Engineer: The target is a universal stress protein from Rhizobiaceae. Its site combines strands, a neighbouring helical surface and loops, and the design is a 63-residue minibinder.

Target sequence: MYKHILIPTDGSPISTEALKKALDFAREIGAKATILVVMEPLQVMTLNPTGMEVAYAEYDRFNNEAADRILADAKEAAKQRMVACEAVKLDSGDVAKTIVETAEKNNCDLIAMASHGRSGFKAFMLGSVTMKALANSKTPVLVYR

Starting binder: QSFSFENLENGFRASIQAPDGEEWEVYRAKPDDDDDDDDDDEYEKIIKEILKLIYLVYLRFFN

Modelled complex:
């Protein structure tokens, strides 16, 4: 049946709950998991390069450290459930496209994710546009609400 | 518990809700919009895939 599940997460409480439920499902059906964090770029840029080069470097470092913590916690959750998993972090401003392409590249036959990320609307942004893009995925998308 | 199935313009959506309010949805794209004779078979295969997946999720409500 399903053998390889892609699980995108942004580390929010709802996203973490969905990840744990998806791992429970993977365990029951004997599937392995790939856990994905998508790091979004800094959206506002200036042409005054001096202090901004340092700011971009600091942002990149914090973003990578946050992604590493999210993935470490997710790998521990997979280990506790006896689910084989791999971890991926990617930079992208197009979250839905990245999710679909990563599923294809890693031969995932199911995508499992939360319908929303953080309570604020800037975290894992599954708005109507993103949901429409995922609805066009030939890899089925299982969504926890 | 409730179940729904929607035929969207570019894909299919099915959902199931447990009595305690937990809800899962499945999304899957439709095949390409061609006029060939195999479209009905492709639709049937995709619908069966969605129903199998939602059924597996349904079983979790009772296990």
């Amino acid at each position: 049946m399903y053998k390889h599940i892609l699980i995108p997460t942004d580390g929010s409480p709802i996203s973490t709950e969905a990840l744990k439920k998806a791992l429970d499902f993977a365990r029951e059906i004997g599937a392995k998991a790939t856990i994905l964090v998508v790091m979004e770029p800094l959206q506002v840029m200036t042409l005054n390069p001096t202090g901004m080069e340092v700011a971009y470097a600091e942002y990149d470092r914090f973003n990578n450290e946050a992604a590493d913590r999210i993935l470490a916690d997710a790998k521990e959750a997979a280990k506790q459930r006896m689910v084989a998993c791999e971890a991926v972090k990617l930079d992208s401003g197009d979250v839905a496209k990245t999710i679909v392409e990563t599923a294809e590249k890693n031969n995932c036959d199911l995508i499992a994710m939360a319908s929303h990320g953080r309570s604020g609307f800037k975290a894992f942004m599954l708005g109507s546009v993103t949901m429409k893009a995922l609805a066009n995925s030939k890899t089925p998308v299982l969504v926890y609400r | 518990q409730s179940f729904s199935f929607e035929n969207l313009e570019n894909g299919f959506r099915a959902s199931i809700q447990a009595p305690d309010g937990e809800e899962w949805e499945v999304y899957r794209a439709k095949p390409d919009d061609d006029d060939d004779d195999d479209d009905d078979d492709e639709y049937e295969k995709i619908i069966k895939e969605i129903l199998k997946l939602i059924y597996l999720v349904y079983l979790r409500f009772f296990n």

How do they meet?

Analyst: The structures and rankings here all come from computation, with no affinity measured. The binder's third strand pairs backbone to backbone with target Val141, Val143 and Arg145, while its helix rests against target Tyr2, Phe25 and Leu142. Each variant makes swaps in the best binder so far, the parent, and is compared with it.

Engineer: What happens with Glu22 to Lys and Leu56 to Pro? On the strand, Glu22 forms a salt bridge with target Lys21 and touches target Tyr144. On the helix, Leu56 meets target Phe25.

Analyst: The variant ranks far worse, with no reliable placement on the target. Proline may disrupt the helix, and lysine may repel target Lys21, but their effects cannot be separated.

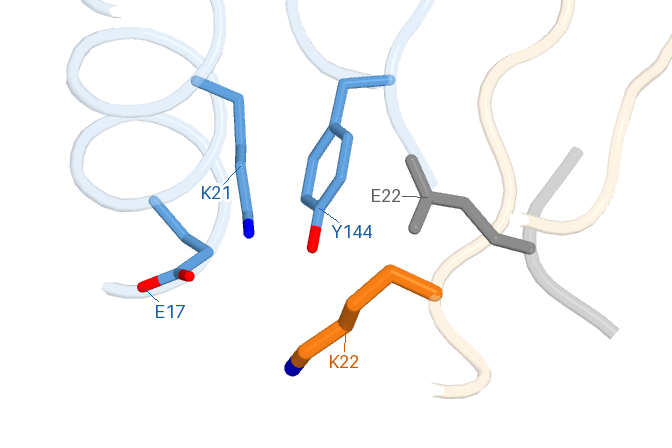
Binder Glu22 to Lys beside target Glu17, Lys21 and Tyr144, with the old side chain gray, the new one orange and target residues blue. Dashes in these pictures mark polar contacts in a single prediction; the text goes by what most predictions agree on, which may be fewer bonds.

Engineer: And Trp24 to Thr with Ala29 to Phe, both on the strand? Trp24 lies against target Lys21 and Leu142 through Tyr144, while Ala29 makes backbone hydrogen bonds to target Ala135 and Ser137.

Analyst: Predicted affinity is far lower, and the binding geometry is uncertain. Phenylalanine may crowd the target loop, or threonine may cover the target strand poorly.

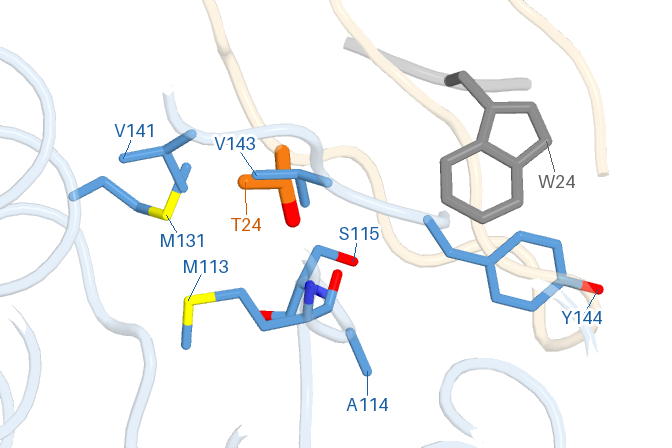
Binder Trp24 to Thr, overlaid on the parent's pose, with target residues including Val141, Val143 and Tyr144.

Engineer: Suppose Trp24 goes to Val instead, alongside Asp32 to Arg. Asp32, in a loop, pairs with target Lys138.

Analyst: That ranks about level with the parent, which stays. Val24 touches only target Tyr144, and Arg32 has no lasting contact. Apparently neither the large ring nor that salt bridge is essential.

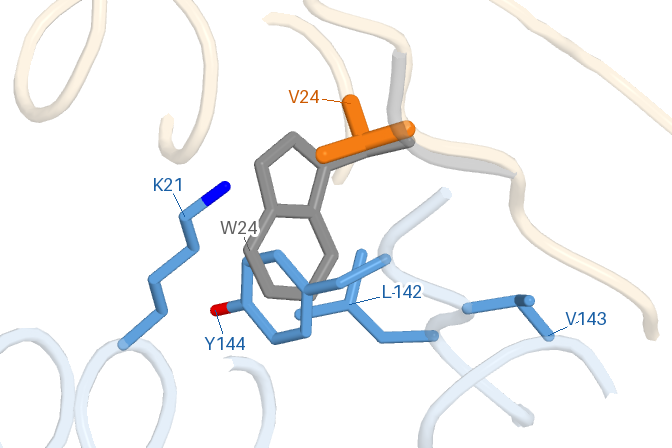
Binder Trp24 to Val with target Lys21, Leu142, Val143 and Tyr144.

Engineer: What about Glu23 to Thr and Arg60 to Ile? Glu23 pairs its backbone with target Arg145. Arg60, on the helix, touches target Phe25 and forms a salt bridge with target Glu28.

Analyst: This scores far above the parent and replaces it. Thr23 keeps the backbone bond, and Ile60 touches the same neighbours without the salt bridge. Binder Phe61 now reaches target Lys21, and binder Glu22 hydrogen-bonds to target Tyr144, though it also nears the like-charged target Glu17. Threonine's preference for strands and isoleucine's nonpolar fit against target Phe25 could both contribute.

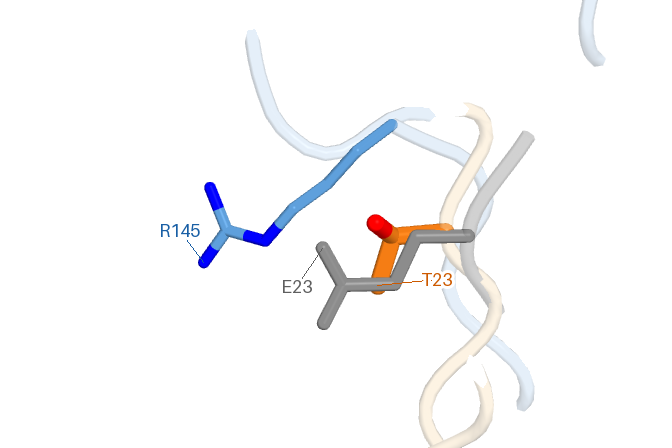
Binder Glu23 to Thr beside target Arg145.

Engineer: How do Pro31 to Ala and Glu49 to Asp fare? The loop proline grazes target Lys138, and the helix glutamate grazes target Tyr2.

Analyst: The ranking is essentially unchanged, so neither is kept. Ala31 makes no persistent contact, and Asp49 remains marginal. Both positions seem peripheral, although some strand contacts shift.

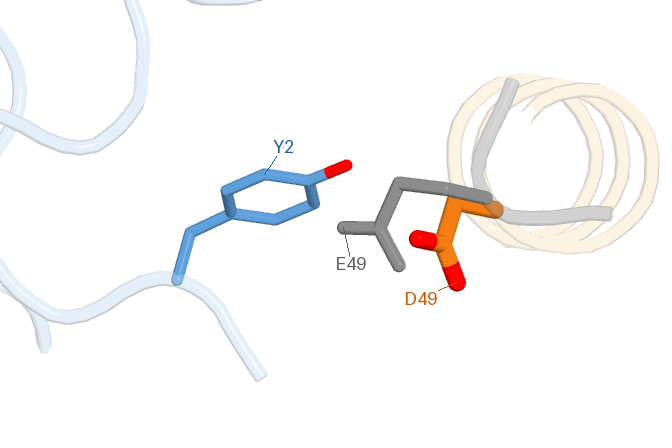
Binder Glu49 to Asp beside target Tyr2.

Engineer: Take Arg28 to Lys with Ala29 to Pro. On the strand, Arg28 hydrogen-bonds to the backbone of target Lys138, and Ala29 to those of target Ala135 and Ser137.

Analyst: It is a much poorer predicted binder. Lys28 touches target Pro140 and Pro29 touches target Lys138, but those hydrogen bonds vanish. Proline has no backbone NH to donate, making it the likelier cause.

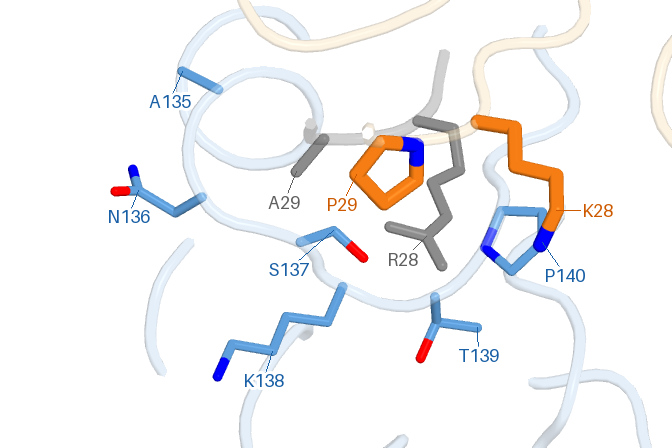
Binder Ala29 to Pro and Arg28 to Lys along target Ala135 through Pro140.

Engineer: What of Val26 to Met and Leu53 to Val? Val26, on the strand, only brushes target Val141 and Leu142. Leu53, on the helix, sits against target Tyr2 and Phe25.

Analyst: The variant ranks lower. Met26 reaches target Tyr2, Leu110, Pro140 and Leu142, while Val53 loses target Phe25. Valine is shorter and less suited to helices, which may outweigh methionine's added contacts.

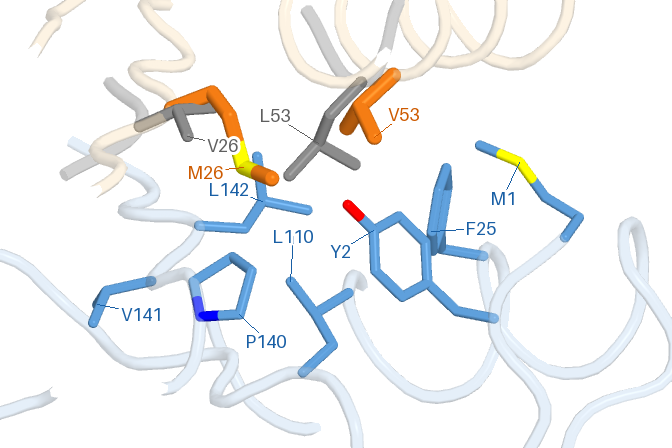
Binder Leu53 to Val and Val26 to Met with target residues including Tyr2, Phe25, Leu110 and Leu142.

Engineer: And Thr23 to Trp with Arg28 to Leu? Thr23 pairs with target Arg145, and Arg28 bonds to target Lys138.

Analyst: That scores far below the parent, and no dependable complex emerges. Leucine cannot replace arginine's charge or side-chain hydrogen bonding, which may matter, though this pair alone cannot assign blame.

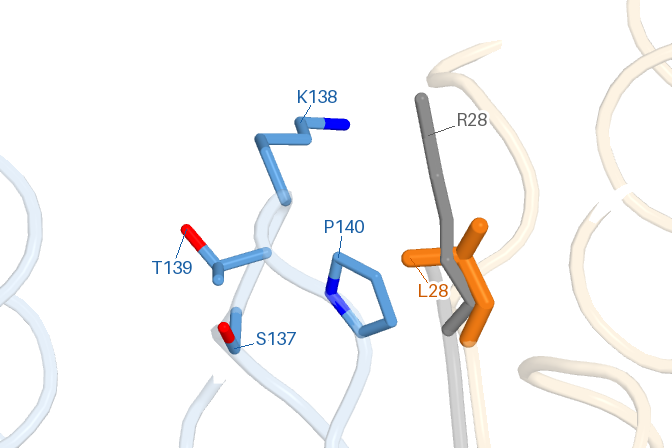
Binder Arg28 to Leu beside target Ser137 through Pro140.

Engineer: What if Thr23 to Trp comes with Glu22 to Asn? Glu22 bonds to target Lys21 and Tyr144 and lies near target Glu17.

Analyst: Predicted affinity is about the same, and the parent stays. Trp23 preserves the backbone pairing. Asn22 keeps the bond to target Tyr144 and sheds both the salt bridge and the like-charge contact, perhaps an even trade. Tolerance of tryptophan here points toward Leu28 as the previous variant's problem.

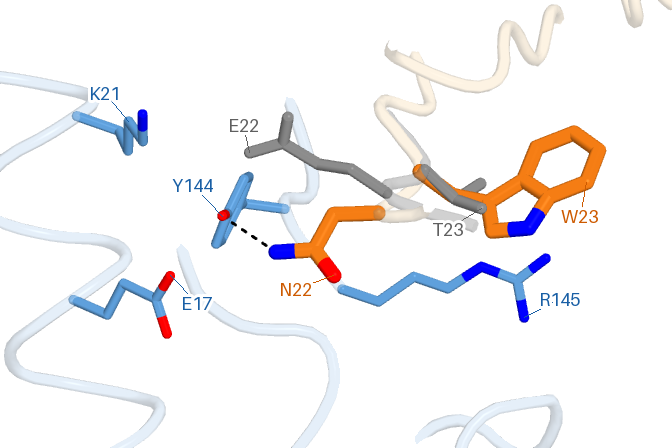
Binder Glu22 to Asn and Thr23 to Trp with target Glu17, Lys21, Tyr144 and Arg145.

Engineer: Consider Glu22 to Tyr, at that same spot, with Val26 to Gln, where valine skims target Val141 and Leu142.

Analyst: It ranks far lower, without a trustworthy pose. Glutamine may bury a polar group in nonpolar surroundings, or tyrosine may crowd target Tyr144.

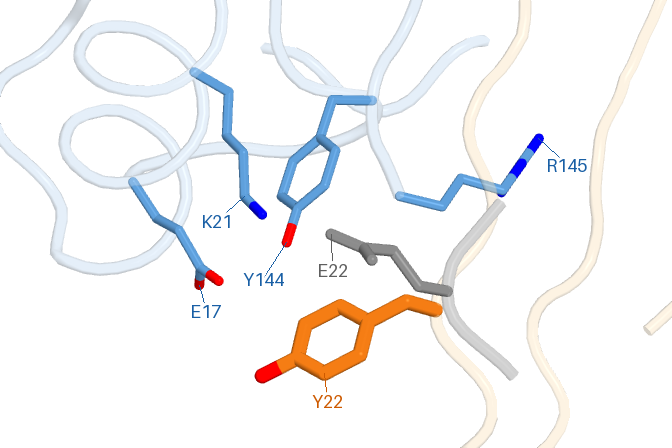
Binder Glu22 to Tyr, overlaid on the parent's pose, with target Glu17, Lys21, Tyr144 and Arg145.

Engineer: How about Pro31 to Thr and Val57 to Met? Pro31 lightly touches target Lys138, while Val57, on the helix, nestles against target Phe25 and Leu142.

Analyst: This is a far poorer predicted binder, and its placement is unresolved. Since alanine is tolerated at position 31, the likelier explanation is that methionine is too long for valine's space.

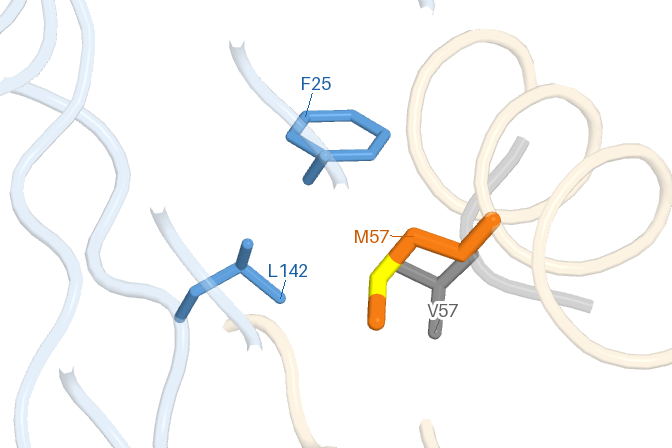
Binder Val57 to Met with target Phe25 and Leu142.

Engineer: What follows from Glu25 to Asp and Tyr27 to Arg? Glu25 pairs its backbone with target Val143 and its charge with target Arg145. Tyr27 pairs with target Val141 and leans on target Met131 and Val143.

Analyst: The variant ranks much worse, leaving no contacts to read with confidence. Aspartate is shorter and favors strands less, while arginine brings charge to a nonpolar patch. Either could upset the pairing.

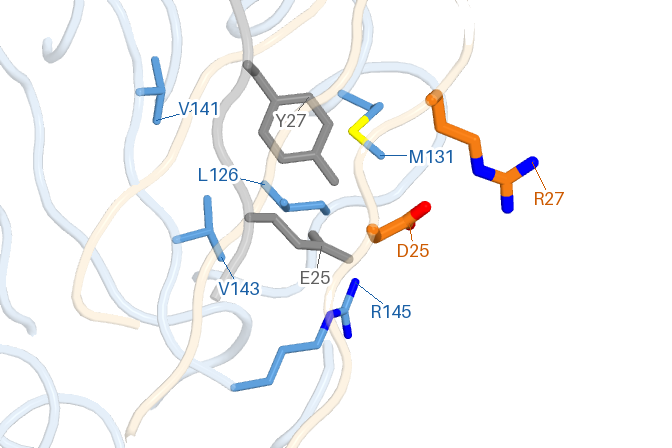
Binder Tyr27 to Arg and Glu25 to Asp, overlaid on the parent's pose, with target Leu126, Met131, Val141, Val143 and Arg145.

Engineer: And Tyr27 to Asp, on that same patch, with Leu56 to Trp? Leu56 touches target Met1, Phe25 and Ile29.

Analyst: Predicted affinity is much lower, with no convincing docked arrangement. Burying aspartate is probably costly, and tryptophan may be too bulky between the helices.

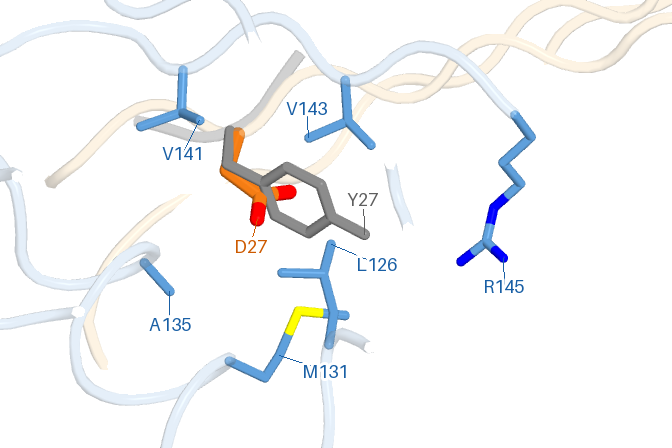
Binder Tyr27 to Asp, overlaid on the parent's pose, with target residues including Met131, Val141 and Val143.

Engineer: What about Asn10 to Gly and Ala29 to Gln? Asn10, in a loop, brushes target Ala135 and Asn136. Ala29 bonds to target Ala135 and Ser137.

Analyst: It scores on a par with the parent and is set aside. Gly10 has no stable contact, while Gln29 hydrogen-bonds to the backbone of target Ala135. Position 29 seems able to take a larger, flexible side chain.

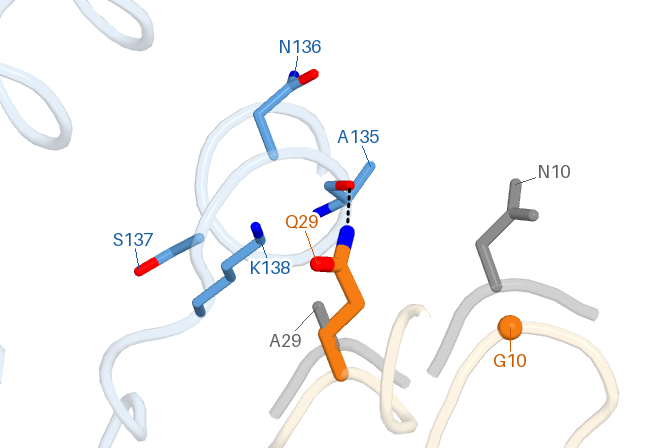
Binder Ala29 to Gln and Asn10 to Gly with target Ala135 through Lys138.

Engineer: Suppose that Asn10 goes to Thr, together with Val57 to Ile, where valine meets target Phe25 and Leu142.

Analyst: That ranks worse. Thr10 makes no lasting contact, and Ile57 keeps both partners, while binder Ala29 loses its hold on target Ala135 and Asn136. Those losses also occur in a variant that ranks level, so the contacts do not settle it. Extra bulk at position 57 would fit the methionine result.

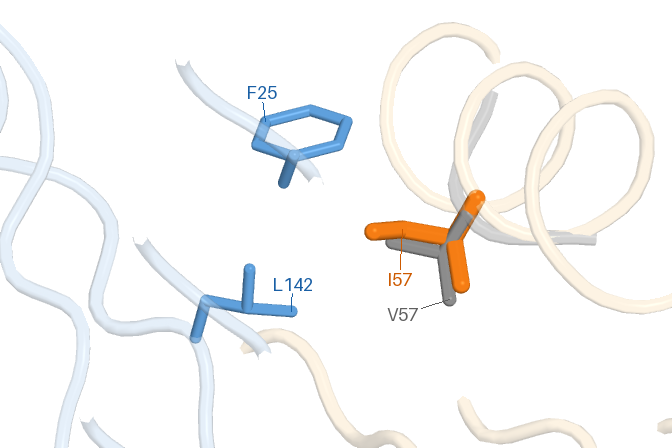
Binder Val57 to Ile with target Phe25 and Leu142.

Engineer: How do Trp24 to Phe and Leu51 to Lys compare? Trp24 touches target Lys21, Leu142 and Tyr144. Leu51, on the helix, has no regular target partner.

Analyst: The variant ranks better and becomes the parent. Phe24 retains target Leu142 and Tyr144, and Lys51 stays off the interface. The smaller ring may fit more easily, or lysine may suit the helix surface, but neither swap is isolated.

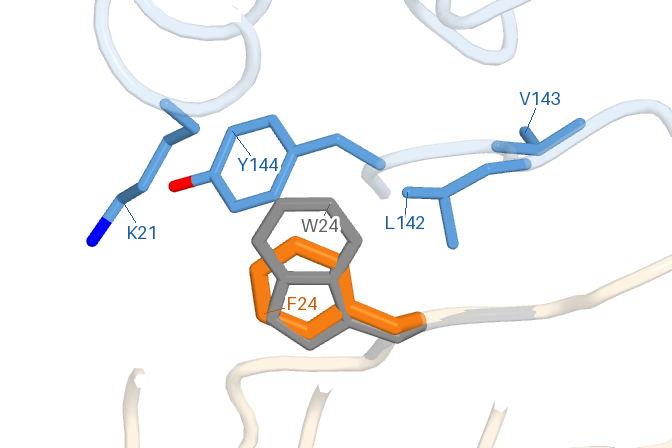
Binder Trp24 to Phe with target Lys21, Leu142, Val143 and Tyr144.

Engineer: And Ala18 to Gly with Arg28 to Lys? Ala18, on the second strand, has no sustained target contact. Arg28 now rests on target Lys138 and Pro140.

Analyst: Predicted affinity is higher, and both swaps are kept. Gly18 remains off the interface, Lys28 touches target Pro140, and binder Ala29 loses its backbone bond to target Ser137. These contacts do not explain the gain, but the result supports proline as the trouble in the earlier Lys28 variant.

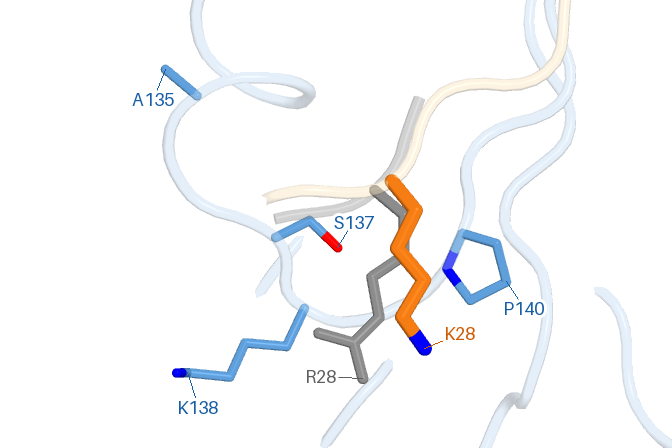
Binder Arg28 to Lys with target Ala135, Ser137, Lys138 and Pro140.

Engineer: Which design ranks highest overall?

Analyst: That one, which scores far above the start and has a confidently predicted interface. It carries Ala18 to Gly, Glu23 to Thr, Trp24 to Phe, Arg28 to Lys, Leu51 to Lys and Arg60 to Ile.

Final binder: QSFSFENLENGFRASIQGPDGETFEVYKAKPDDDDDDDDDDEYEKIIKEIKKLIYLVYLIFFN

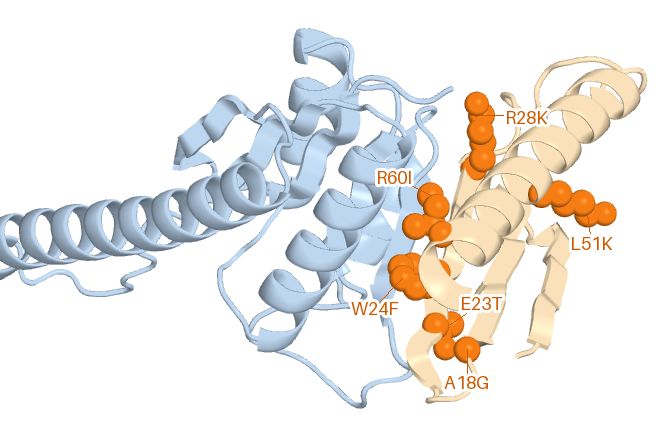
The final complex, with the target pale blue, the binder pale orange and side chains that differ from the start as orange spheres.

Engineer: So what does this target want from a binder?

Analyst: The predictions favor a paired strand beside a nonpolar helix face. Binder Thr23, Glu25 and Tyr27 supply backbone bonds to target Arg145, Val143 and Val141. Glu25 adds a salt bridge, and rings at 24 and 27 cover nonpolar target surface, although valine is tolerated at 24. A hydrogen-bonding glutamate or asparagine suits 22, valine suits 26, and lysine or arginine suits 28.

On the helix, Leu53, Leu56, Val57, Ile60 and Phe61 gather around target Phe25, with compact valine preferred at 57. Because the swaps come in pairs, individual warnings are inferences, but the predictions argue against proline in the pairing strand or helix, charge at 27, leucine at 28, a shorter side chain at 53, and added bulk at 56 or 57.